# Mutating an antibody Fv against a Lactobacillus MerR-type protein

The target was an HTH merR-type domain-containing protein from Lactobacillus.

Target sequence: MSKIDRFEVADRLGVTTRTLRRWNNQGRLVPFRDATNHPYYTTDQIENFLMKGHKIKHRIIWTSKHLNKTKLVTLLSKYSKEYLVLQSSNISLGEDIQLSRIITYALNYQLGELIICKDQLINQQAFEVLRTFLRRFNVKVTSID

Starting Fv, with heavy (HC) and light (LC) chains each numbered sequentially: VH: EVKLVESEGGLVQPGSSMKFSCTASGFKFKEYNMAWVRQVPGKGLEWVANIRAYGGKTDYLDSLKSRFIISRDNAKNILYLQMSSLKSEDTATYYCARLSYRKGMDYWGQGTTLTVSS VL: DIVMTQSQKFMSTSVGDRVSVTCKASQNIGDRLAWYQQKPGQSPKALIYSGSNRASGVPDRFTGSGSGTDFTLTINNVQSEDLAYFCQQYLSKPRTFGGGTKLEIK

Predicted starting complex, target first:
């Protein structure tokens, strides 16, 4: 059983220390204290927290690599850098590595939100099929076009 | 003891794809951030990508993120690097490494060599 | 990007000497610096983390010092297997390395 400080926990989970403070205040993940009153976490504690359904959910922006540059800049300025940006090339959807990554996150219940710009990426019919699939995994899907 | 072993390297043509694996043992793999670093012959070390614990977020060197994918299988204790559209400048020895916020890259694999020749 | 500069690419020395390897960051990185050793045909090995802490199993002849922008690795009692040393900042992405310093043992 390993003791880890709040900075290591935040880094491993991909969250901020502000988020850890919020979870502590909510009683969702409360650190232990050592003899000098310094907070620490255990790896077992983190694992139990994740098993209780507090999974880290990725937020993804998915666009074409060929999206208009002005539109891409506007999109990125609206959404924080907490979003993982995935850009697909002109490859069929069945061979698209970025779509494969999105599906894998969803299948693992690690996808919370998908923001999609369909232009030069996916037609409306394929998008509707994908959205139906993702909703079964509780993914919030937002199309900006 | 912590041990990281990369899969065998290879010689490929430009435009090809290649996938490296790194098998981890001696620690609870899923609890650690992992990274790939490469070393071009006669040049320094270059960070390629990292993936956070528990199947977490990925980060890439900006110039590589359209062609490289880092992933992990926590059940099998394997870290992966999928490389596509390979170029001659991708010729390097690739190392997997374990990451720590406090200690940086505290354990490294033996390295595996990719050669992309014309 | 934070540029890490090791100004001396090669250093001539002898077994038993004391050698100082320097590393300069292009901006303040606090103590978020590591040193790695690489022997011929081997992968890098962790020596120092957080500027001054020795990694597990590293002998005390290796001493790290400095913070902010200027960092030094001091190697006492240089041995024939002491070859190449790299610094790395891990404050921010991309986590950049110095170009390395190779000891040339007489």
């Amino acid at each position: 059983m390993s003791k880890i400080d709040r900075f290591e926990v935040a880094d491993r989970l991909g969250v901020t220390t502000r988020t850890l403070r919020r979870w502590n205040n909510q009683g969702r993940l409360v650190p232990f204290r050592d003899a000098t009153n310094h907070p620490y976490y255990t790896t077992d504690q983190i694992e139990n927290f994740l098993m209780k359904g507090h999974k880290i959910k990725h937020r993804i922006i998915w666009t074409s690599k060929h999206l208009n540059k002005t539109k891409l800049v506007t999109l990125l300025s609206k959404y924080s850098k907490e979003y993982l940006v995935l850009q697909s090339s002109n490859i069929s959807l069945g061979e698209d590595i970025q779509l494969s990554r999105i599906i894998t996150y969803a299948l693992n219940y690690q996808l919370g939100e998908l923001i999609i710009c369909k232009d030069q990426l996916i037609n409306q019919q394929a998008f509707e099929v994908l959205r139906t699939f993702l909703r079964r995994f509780n993914v919030k899907v937002t199309s900006i076009d | 003891e912590v041990k990281l072993v990369e899969s065998e390297g290879g010689l490929v043509q430009p435009g090809s794809s290649m996938k490296f694996s790194c098998t981890a043992s001696g620690f609870k793999f899923k609890e650690y951030n992992m990274a790939w670093v490469r070393q071009v012959p006669g040049k320094g070390l270059e960070w390629v990508a990292n993936i956070r614990a528990y199947g977490g977020k990925t980060d890439y060197l900006d110039s590589l993120k359209s062609r490289f994918i880092i992933s992990r299988d926590n059940a099998k204790n394997i870290l992966y690097l999928q490389m596509s559209s390979l170029k001659s400048e991708d010729t390097a020895t690739y190392y997997c490494a374990r990451l720590s916020y406090r200690k940086g890259m505290d354990y490294w694999g033996q390295g595996t060599t990719l050669t992309v020749s014309s | 990007d934070i540029v890490m500069t090791q100004s001396q690419k090669f250093m001539s020395t002898s077994v038993g000497d004391r050698v100082s390897v320097t590393c300069k960051a292009s901006q303040n990185i606090g103590d978020r610096l590591a040193w790695y050793q690489q022997k011929p045909g081997q992968s890098p090995k962790a020596l120092i983390y957080s500027g001054s802490n020795r990694a597990s199993g590293v002998p005390d002849r290796f001493t790290g010092s400095g913070s902010g922008t200027d960092f030094t690795l001091t190697i006492n009692n240089v041995q024939s297997e002491d070859l190449a040393y790299f610094c790395q900042q891990y404050l921010s992405k991309p986590r950049t390395f110095g170009g390395g310093t190779k000891l040339e043992i007489k």

All structures and binding outcomes here were computed, with no affinity measurements behind them.

## 1. HC Ala53Leu

HC Ala53, in CDR-H2, rested against target Arg12. Our model estimated that Ala53Leu diminished binding, so the starting Fv remained the working design. The mutant had no reliable pose, leaving the cause uncertain. Perhaps the surrounding residues, as they then stood, could not accommodate leucine.

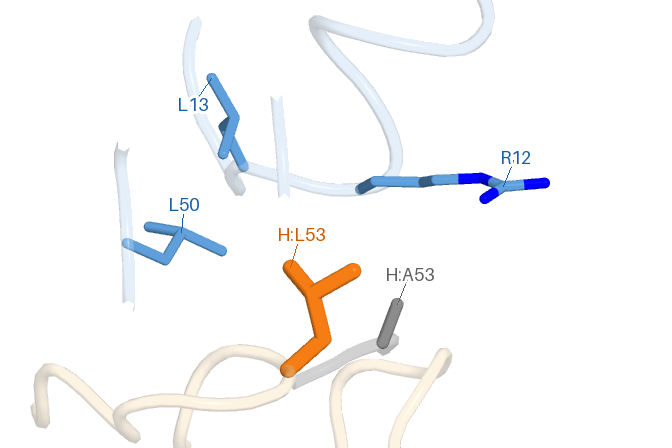
HC Ala53Leu near target Arg12, Leu13 and Leu50, with the old side chain gray, the new one orange and target residues blue. Only one of the repeated predictions is pictured each time, with dashes for its possible hydrogen bonds; the text counts only contacts that most of the models share.

## 2. HC Lys30Arg

HC Lys30, in CDR-H1, formed a salt bridge with target Glu47. The Lys30Arg change seemed to do nothing to predicted binding, and lysine stayed. Arginine only grazed Glu47, though keeping a positive charge nearby may have been enough.

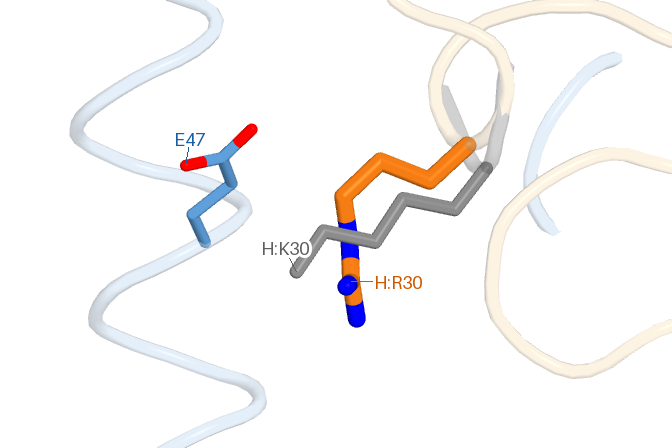
HC Lys30Arg beside target Glu47.

## 3. HC Arg52Tyr

HC Arg52, in CDR-H2, made a salt bridge with target Asp11, hydrogen-bonded to its backbone and lay against target Gly14. With Arg52Tyr, predicted binding improved, and this mutant became the working design.

The pose shifted, and tyrosine lay across target Arg12, Leu13 and Gly14, where a helix runs into a loop. HC Asn33 gained a hydrogen bond to the Asp11 backbone, while framework HC Ile69 lost contact with target Ile97. The broader packing and new pose may together have outweighed the lost salt bridge.

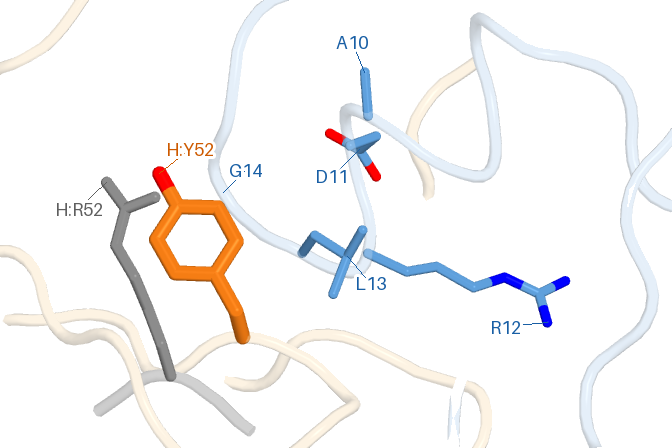
HC Arg52Tyr with target Ala10 through Gly14.

## 4. HC Ser100Thr

HC Ser100, in CDR-H3, had no lasting contact with the target. For the binder carrying Ser100Thr, predicted association was favored over the working design, and the mutation was kept. Threonine merely brushed target Asp11, too little to explain the gain. Its branched side chain might have steadied the loop.

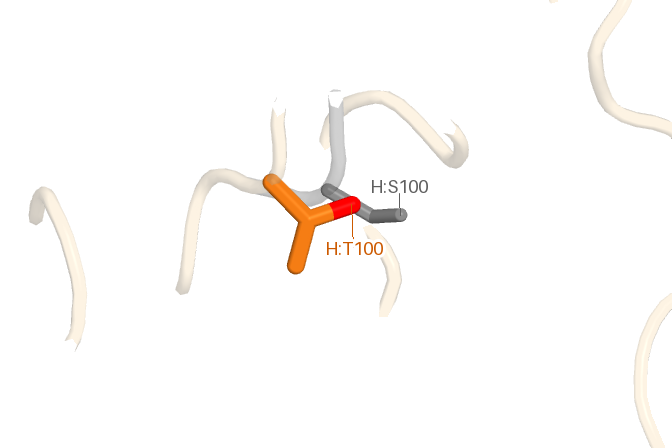
HC Ser100Thr, with no target residue close enough to draw.

## 5. HC Glu31Arg, Gly56Tyr and Tyr101Phe

HC Glu31, in CDR-H1, held target Arg12 through a salt bridge and a backbone hydrogen bond, and touched target Thr43. HC Gly56, in CDR-H2, skimmed target Gln110, while HC Tyr101, in CDR-H3, leaned on target Phe7 and Asp11.

In the model, these mutations strongly disfavored complex formation, and they were dropped. No dependable pose emerged. Arginine may have repelled Arg12, or replacing glycine may have strained the loop, but the effects could not be separated.

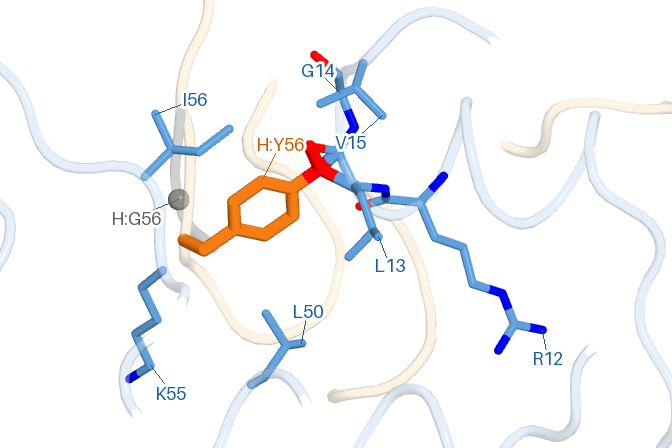
HC Gly56Tyr with target Arg12 through Val15, Leu50, Lys55 and Ile56.

## 6. HC Glu31Leu, Asn33Ala and Tyr54Leu

HC Glu31 still paired with target Arg12, and its CDR-H1 neighbor HC Asn33 hydrogen-bonded to target Asp11. HC Tyr54, in CDR-H2, hydrogen-bonded to Arg12 and packed against it and target Leu13, Ile46 and Leu50. Following these mutations, the binder was predicted to bind more strongly, and all three entered the working design.

HC Leu31 now met target Ile46 and Glu47, HC Ala33 touched Arg12, and HC Leu54 reached Leu13 and target Trp23. HC Lys28 gained a salt bridge to Glu47, HC Lys30 packed against that glutamate, and HC Tyr32 hydrogen-bonded to Arg12, although HC Ala53 lost its packing there. Removing an acid near Glu47 and presenting leucines to nonpolar side chains plausibly helped, but this mutant alone could not apportion credit.

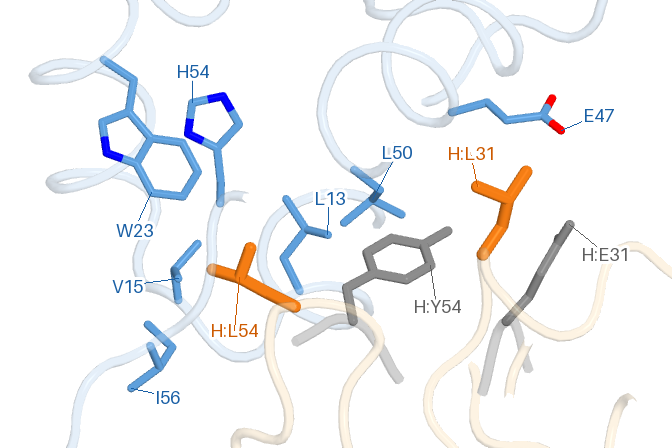
HC Tyr54Leu and Glu31Leu among target Leu13, Val15, Trp23, Glu47 and Leu50.

## 7. HC Tyr101Phe

HC Tyr101 covered target Phe7, Glu8 and Asp11 along one helix, with backbone hydrogen bonds to both acids. Our model estimated that Tyr101Phe diminished binding, so tyrosine stayed. Phenylalanine kept the same contacts, which therefore did not explain the loss. A hydroxyl may simply suit this acidic, partly solvated surface better than a bare ring.

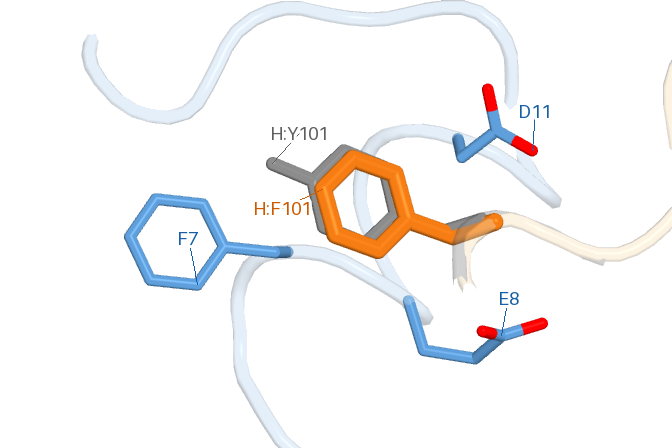
HC Tyr101Phe against target Phe7, Glu8 and Asp11.

## 8. HC Ala33Asn

HC Ala33 sat against target Arg12. The Ala33Asn change seemed to hurt predicted binding badly and was discarded.

Asparagine recovered its hydrogen bonds to target Asp11, but HC Tyr32 lost its bond to Arg12, and HC Tyr52 traded Arg12 and target Leu13 for Asp11. This isolated reversal supported alanine in the working design, probably because a small side chain let its neighbors settle around Arg12. A new hydrogen bond can cost more than it earns.

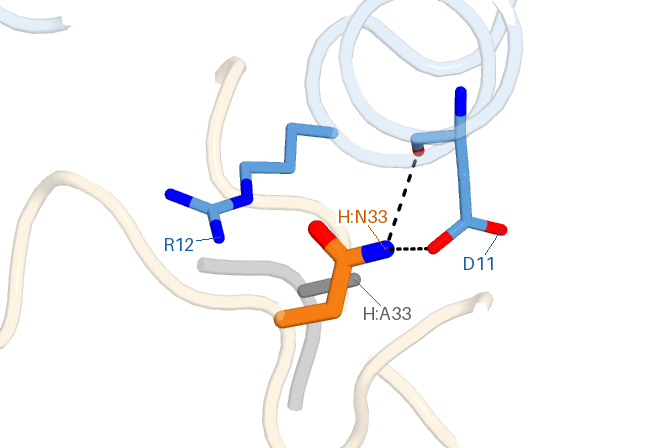
HC Ala33Asn beside target Asp11 and Arg12.

## 9. HC Lys30Ile, Leu31Phe and Leu54Tyr

HC Lys30 formed a salt bridge with target Glu47, HC Leu31 touched target Ile46 and Glu47, and HC Leu54 contacted target Leu13 and Trp23. With these three mutations, predicted binding worsened sharply, and none was kept. The complex could not be placed with confidence. The lost charge or crowding by the rings could have been responsible.

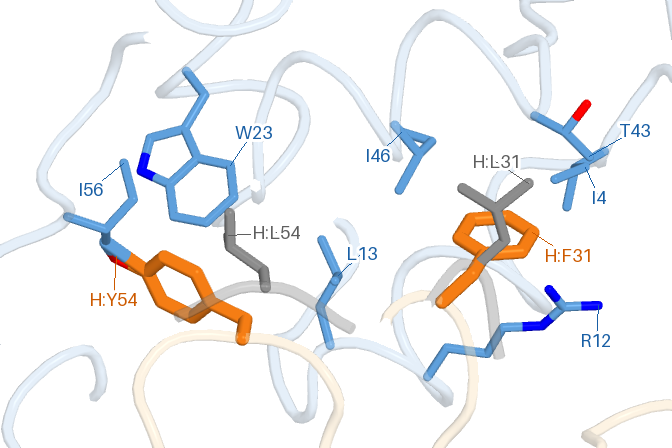
HC Leu54Tyr and Leu31Phe near target Arg12, Leu13, Trp23, Thr43 and Ile46.

## 10. HC Ala33Asn, Leu54Val and Lys57His

HC Ala33 touched target Arg12, HC Leu54 met target Leu13 and Trp23, and HC Lys57, in CDR-H2, lay against target Gly14. For the binder carrying these mutations, predicted association was heavily disfavored relative to the working design, which was retained. No trustworthy pose resulted. Since Ala33Asn had been very costly alone, this mutant said little about valine or histidine.

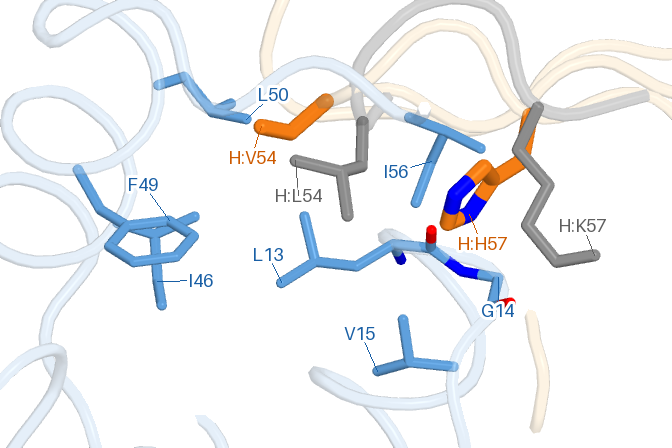
HC Leu54Val and Lys57His laid onto the earlier design's pose, near target Leu13, Gly14, Val15, Phe49 and Leu50.

## 11. HC Tyr52Phe

HC Tyr52 spanned target Arg12, Leu13 and Gly14. By the prediction, Tyr52Phe strongly disfavored complex formation, so tyrosine remained. Removing just the hydroxyl left no credible pose, suggesting that an aromatic ring was insufficient here. Tyrosine had shown no hydrogen bond to the target, so the contacts left this sensitivity unexplained.

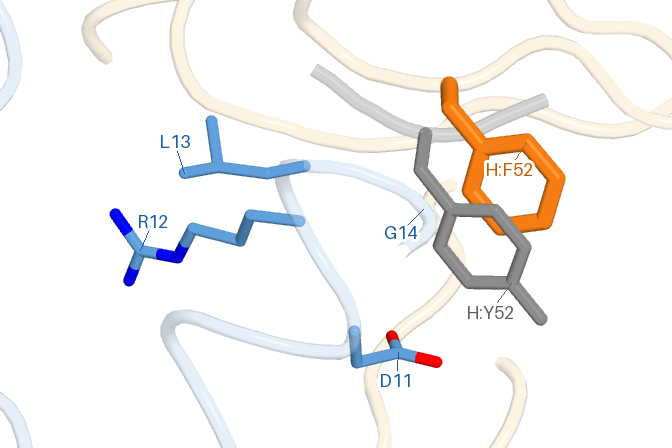
HC Tyr52Phe with target Asp11 through Gly14.

## 12. HC Ala53Leu, HC Arg102Tyr and LC Gly51Ala

HC Ala53 shared a backbone-to-backbone hydrogen bond with target Arg12. HC Arg102, in CDR-H3, formed a salt bridge with target Asp5, while LC Gly51, in CDR-L2, made no steady target contact. Following these mutations, the binder was expected to bind more strongly, and it became the working design.

HC Leu53 kept the backbone bond and added packing against Arg12 and target Leu13 and Leu50. HC Tyr102 hydrogen-bonded to Asp5 and rested against it. LC Ala51 stayed clear of the target, and HC Tyr32 lost its hydrogen bond to Arg12.

Ala53Leu had lowered predicted binding in the starting Fv. The shifted pose or smaller residue at HC 54 may since have made room for it, though its partners could also have supplied the gain.

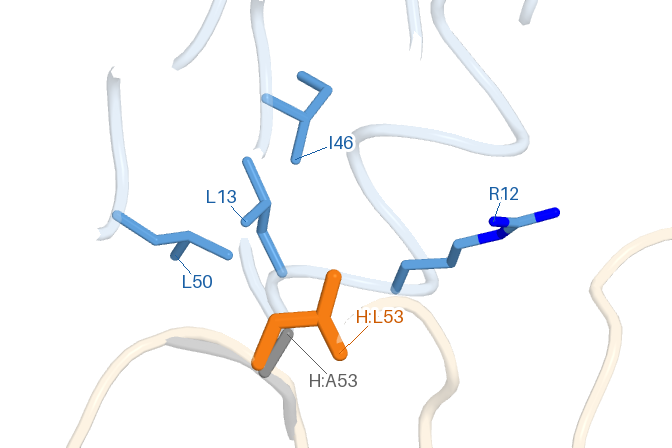
HC Ala53Leu among target Arg12, Leu13, Ile46 and Leu50.

## 13. HC Leu31Phe, Tyr52His and Tyr101Ala

HC Leu31 now made a backbone hydrogen bond to target Arg12 and touched target Thr43 and Glu47. HC Tyr52 covered target Arg12 through Gly14, and HC Tyr101 covered target Phe7, Glu8 and Asp11. Our model estimated that these mutations greatly diminished binding, and they were dropped. The pose was unresolved. Both tyrosines had been sensitive to subtler changes, so losing them was a plausible cause.

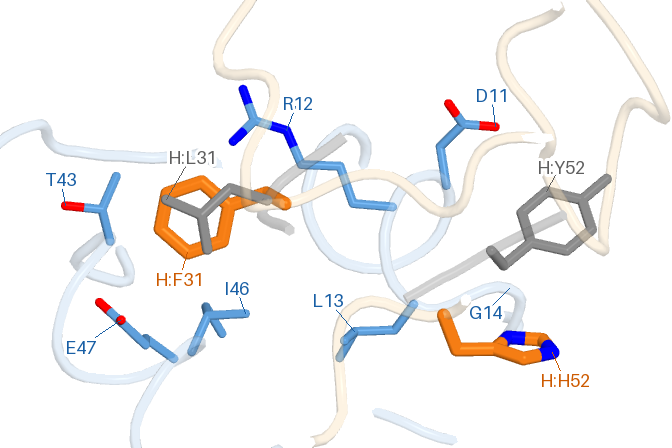
HC Leu31Phe and Tyr52His near target Asp11 through Gly14, Thr43, Ile46 and Glu47.

## 14. HC Leu31Tyr, Lys57Tyr and Tyr101Ile

HC Leu31 contacted target Arg12, Thr43 and Glu47, HC Lys57 touched target Gly14, and HC Tyr101 lay along target Phe7, Glu8 and Asp11. These changes seemed to hurt predicted binding severely and were not kept. No reliable pose was found. Isoleucine may have been a poor substitute for the broad, polar-tipped ring, but either new tyrosine could also have interfered.

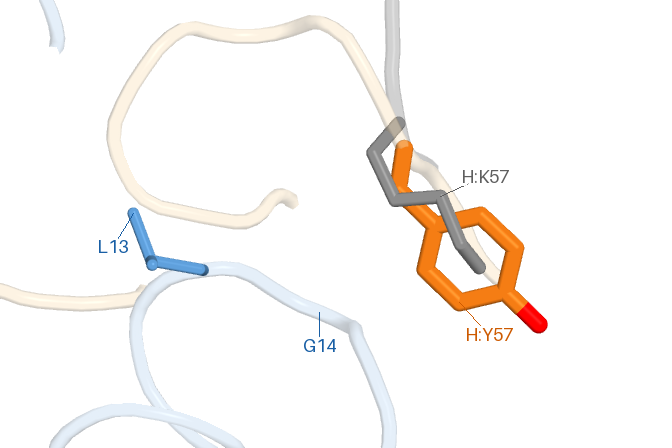
HC Lys57Tyr laid onto the earlier design's pose, beside target Leu13 and Gly14.

## 15. HC Leu31Glu, HC Leu54Tyr and LC Arg95Tyr

HC Leu31 sat against target Thr43 and Glu47, while HC Leu54 now only skimmed target Leu13, Val15, Trp23, Phe49 and Leu50. LC Arg95, in CDR-L3, formed a salt bridge with target Asp11. With this combination, predicted binding worsened greatly, and the working design stood.

The mutant lacked a convincing pose. It restored an acid near Glu47, added bulk beside HC Leu53 and removed the charge facing Asp11, any of which might have mattered.

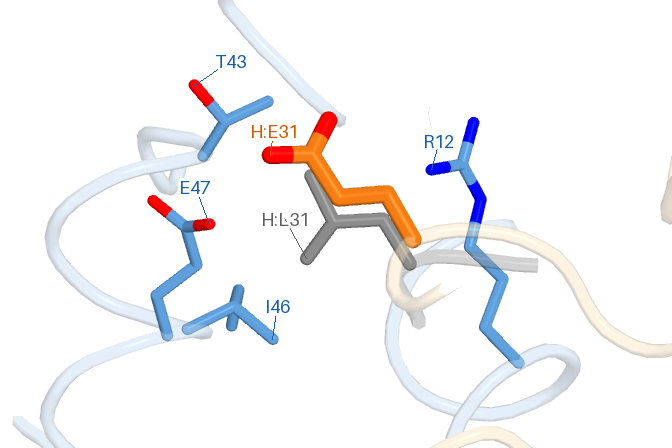
HC Leu31Glu laid onto the earlier design's pose, near target Arg12, Thr43, Ile46 and Glu47.

## 16. HC Lys30Gln, Leu54Gly and Tyr101Ser

HC Lys30 paired with target Glu47, HC Leu54 bordered the nonpolar patch around target Leu13, and HC Tyr101 covered target Phe7, Glu8 and Asp11. For the binder carrying these mutations, predicted association was strongly disfavored relative to the working design, and they were discarded. The pose was uncertain. Losing a charge and much packing surface together probably left too little to hold it.

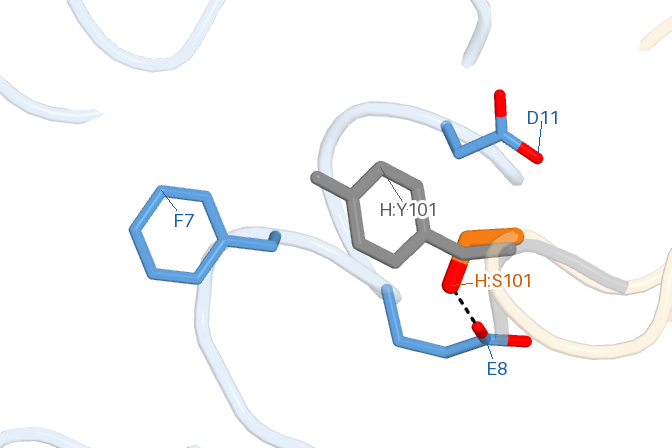
HC Tyr101Ser with target Phe7, Glu8 and Asp11.

## 17. HC Tyr102Asn

HC Tyr102 hydrogen-bonded to and packed against target Asp5, in a loop. In the model, Tyr102Asn disfavored complex formation, so tyrosine was retained.

Asparagine hydrogen-bonded to Asp5 and target Glu8, added a backbone bond to Glu8, and HC Lys57 gained contact with target Val15. The packing against Asp5 disappeared, however, suggesting that the ring was worth more than the extra polar contacts.

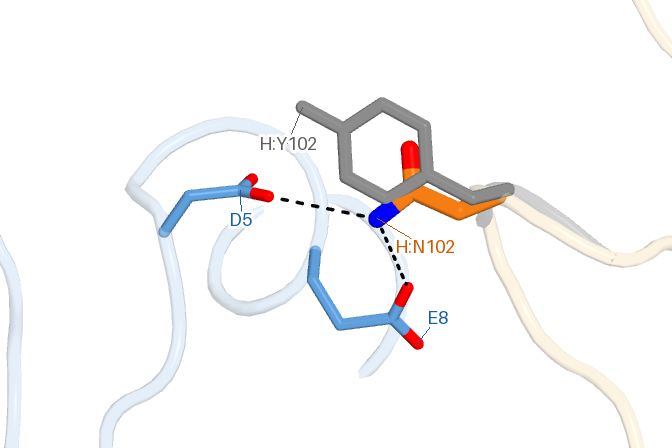
HC Tyr102Asn near target Asp5 and Glu8, with the old binder laid onto the new pose.

## The best design

Mutant 12 was the best overall, with a confidently modelled interface and far better predicted binding than the starting Fv. It carried HC Glu31Leu, Asn33Ala, Arg52Tyr, Ala53Leu, Tyr54Leu, Ser100Thr and Arg102Tyr, plus LC Gly51Ala.

Its sequence was: VH: EVKLVESEGGLVQPGSSMKFSCTASGFKFKLYAMAWVRQVPGKGLEWVANIYLLGGKTDYLDSLKSRFIISRDNAKNILYLQMSSLKSEDTATYYCARLTYYKGMDYWGQGTTLTVSS VL: DIVMTQSQKFMSTSVGDRVSVTCKASQNIGDRLAWYQQKPGQSPKALIYSASNRASGVPDRFTGSGSGTDFTLTINNVQSEDLAYFCQQYLSKPRTFGGGTKLEIK

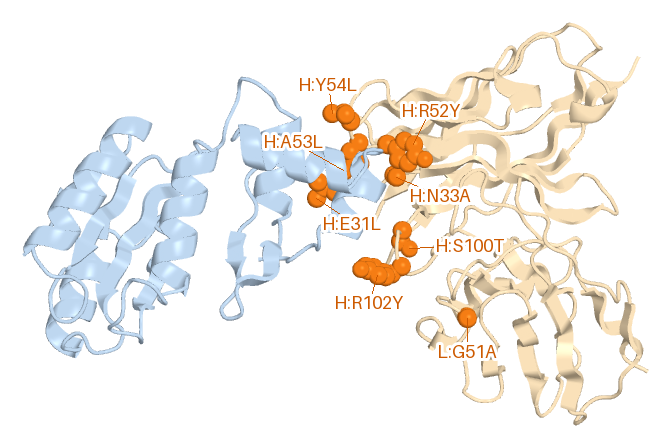
The whole final complex, with the target pale blue, the binder pale orange and side chains that differ from the start as orange spheres.

## What this target wants from a binder

Around target Arg12, Leu13 and Gly14, the predictions favored close packing, with tyrosine at HC 52 and a small alanine at HC 33. Leucines at HC 31, 53 and 54 lined the neighboring surface, including target Thr43 and Leu50, although they were favored only in combinations.

On the acidic stretch of target Asp5, Glu8 and Asp11, the predictions favored tyrosines at HC 101 and 102, with threonine at HC 100. The best design also kept positive charges facing target acids: LC Arg95 at Asp11, and HC Lys28 and Lys30 at Glu47.

The predictions argued against phenylalanine at HC 52 or 101, and against asparagine at HC 33 or 102 despite its hydrogen bonds. More tentatively, since the evidence came from combined mutations, they discouraged aromatic or charged residues at HC 31 and a return to tyrosine at HC 54.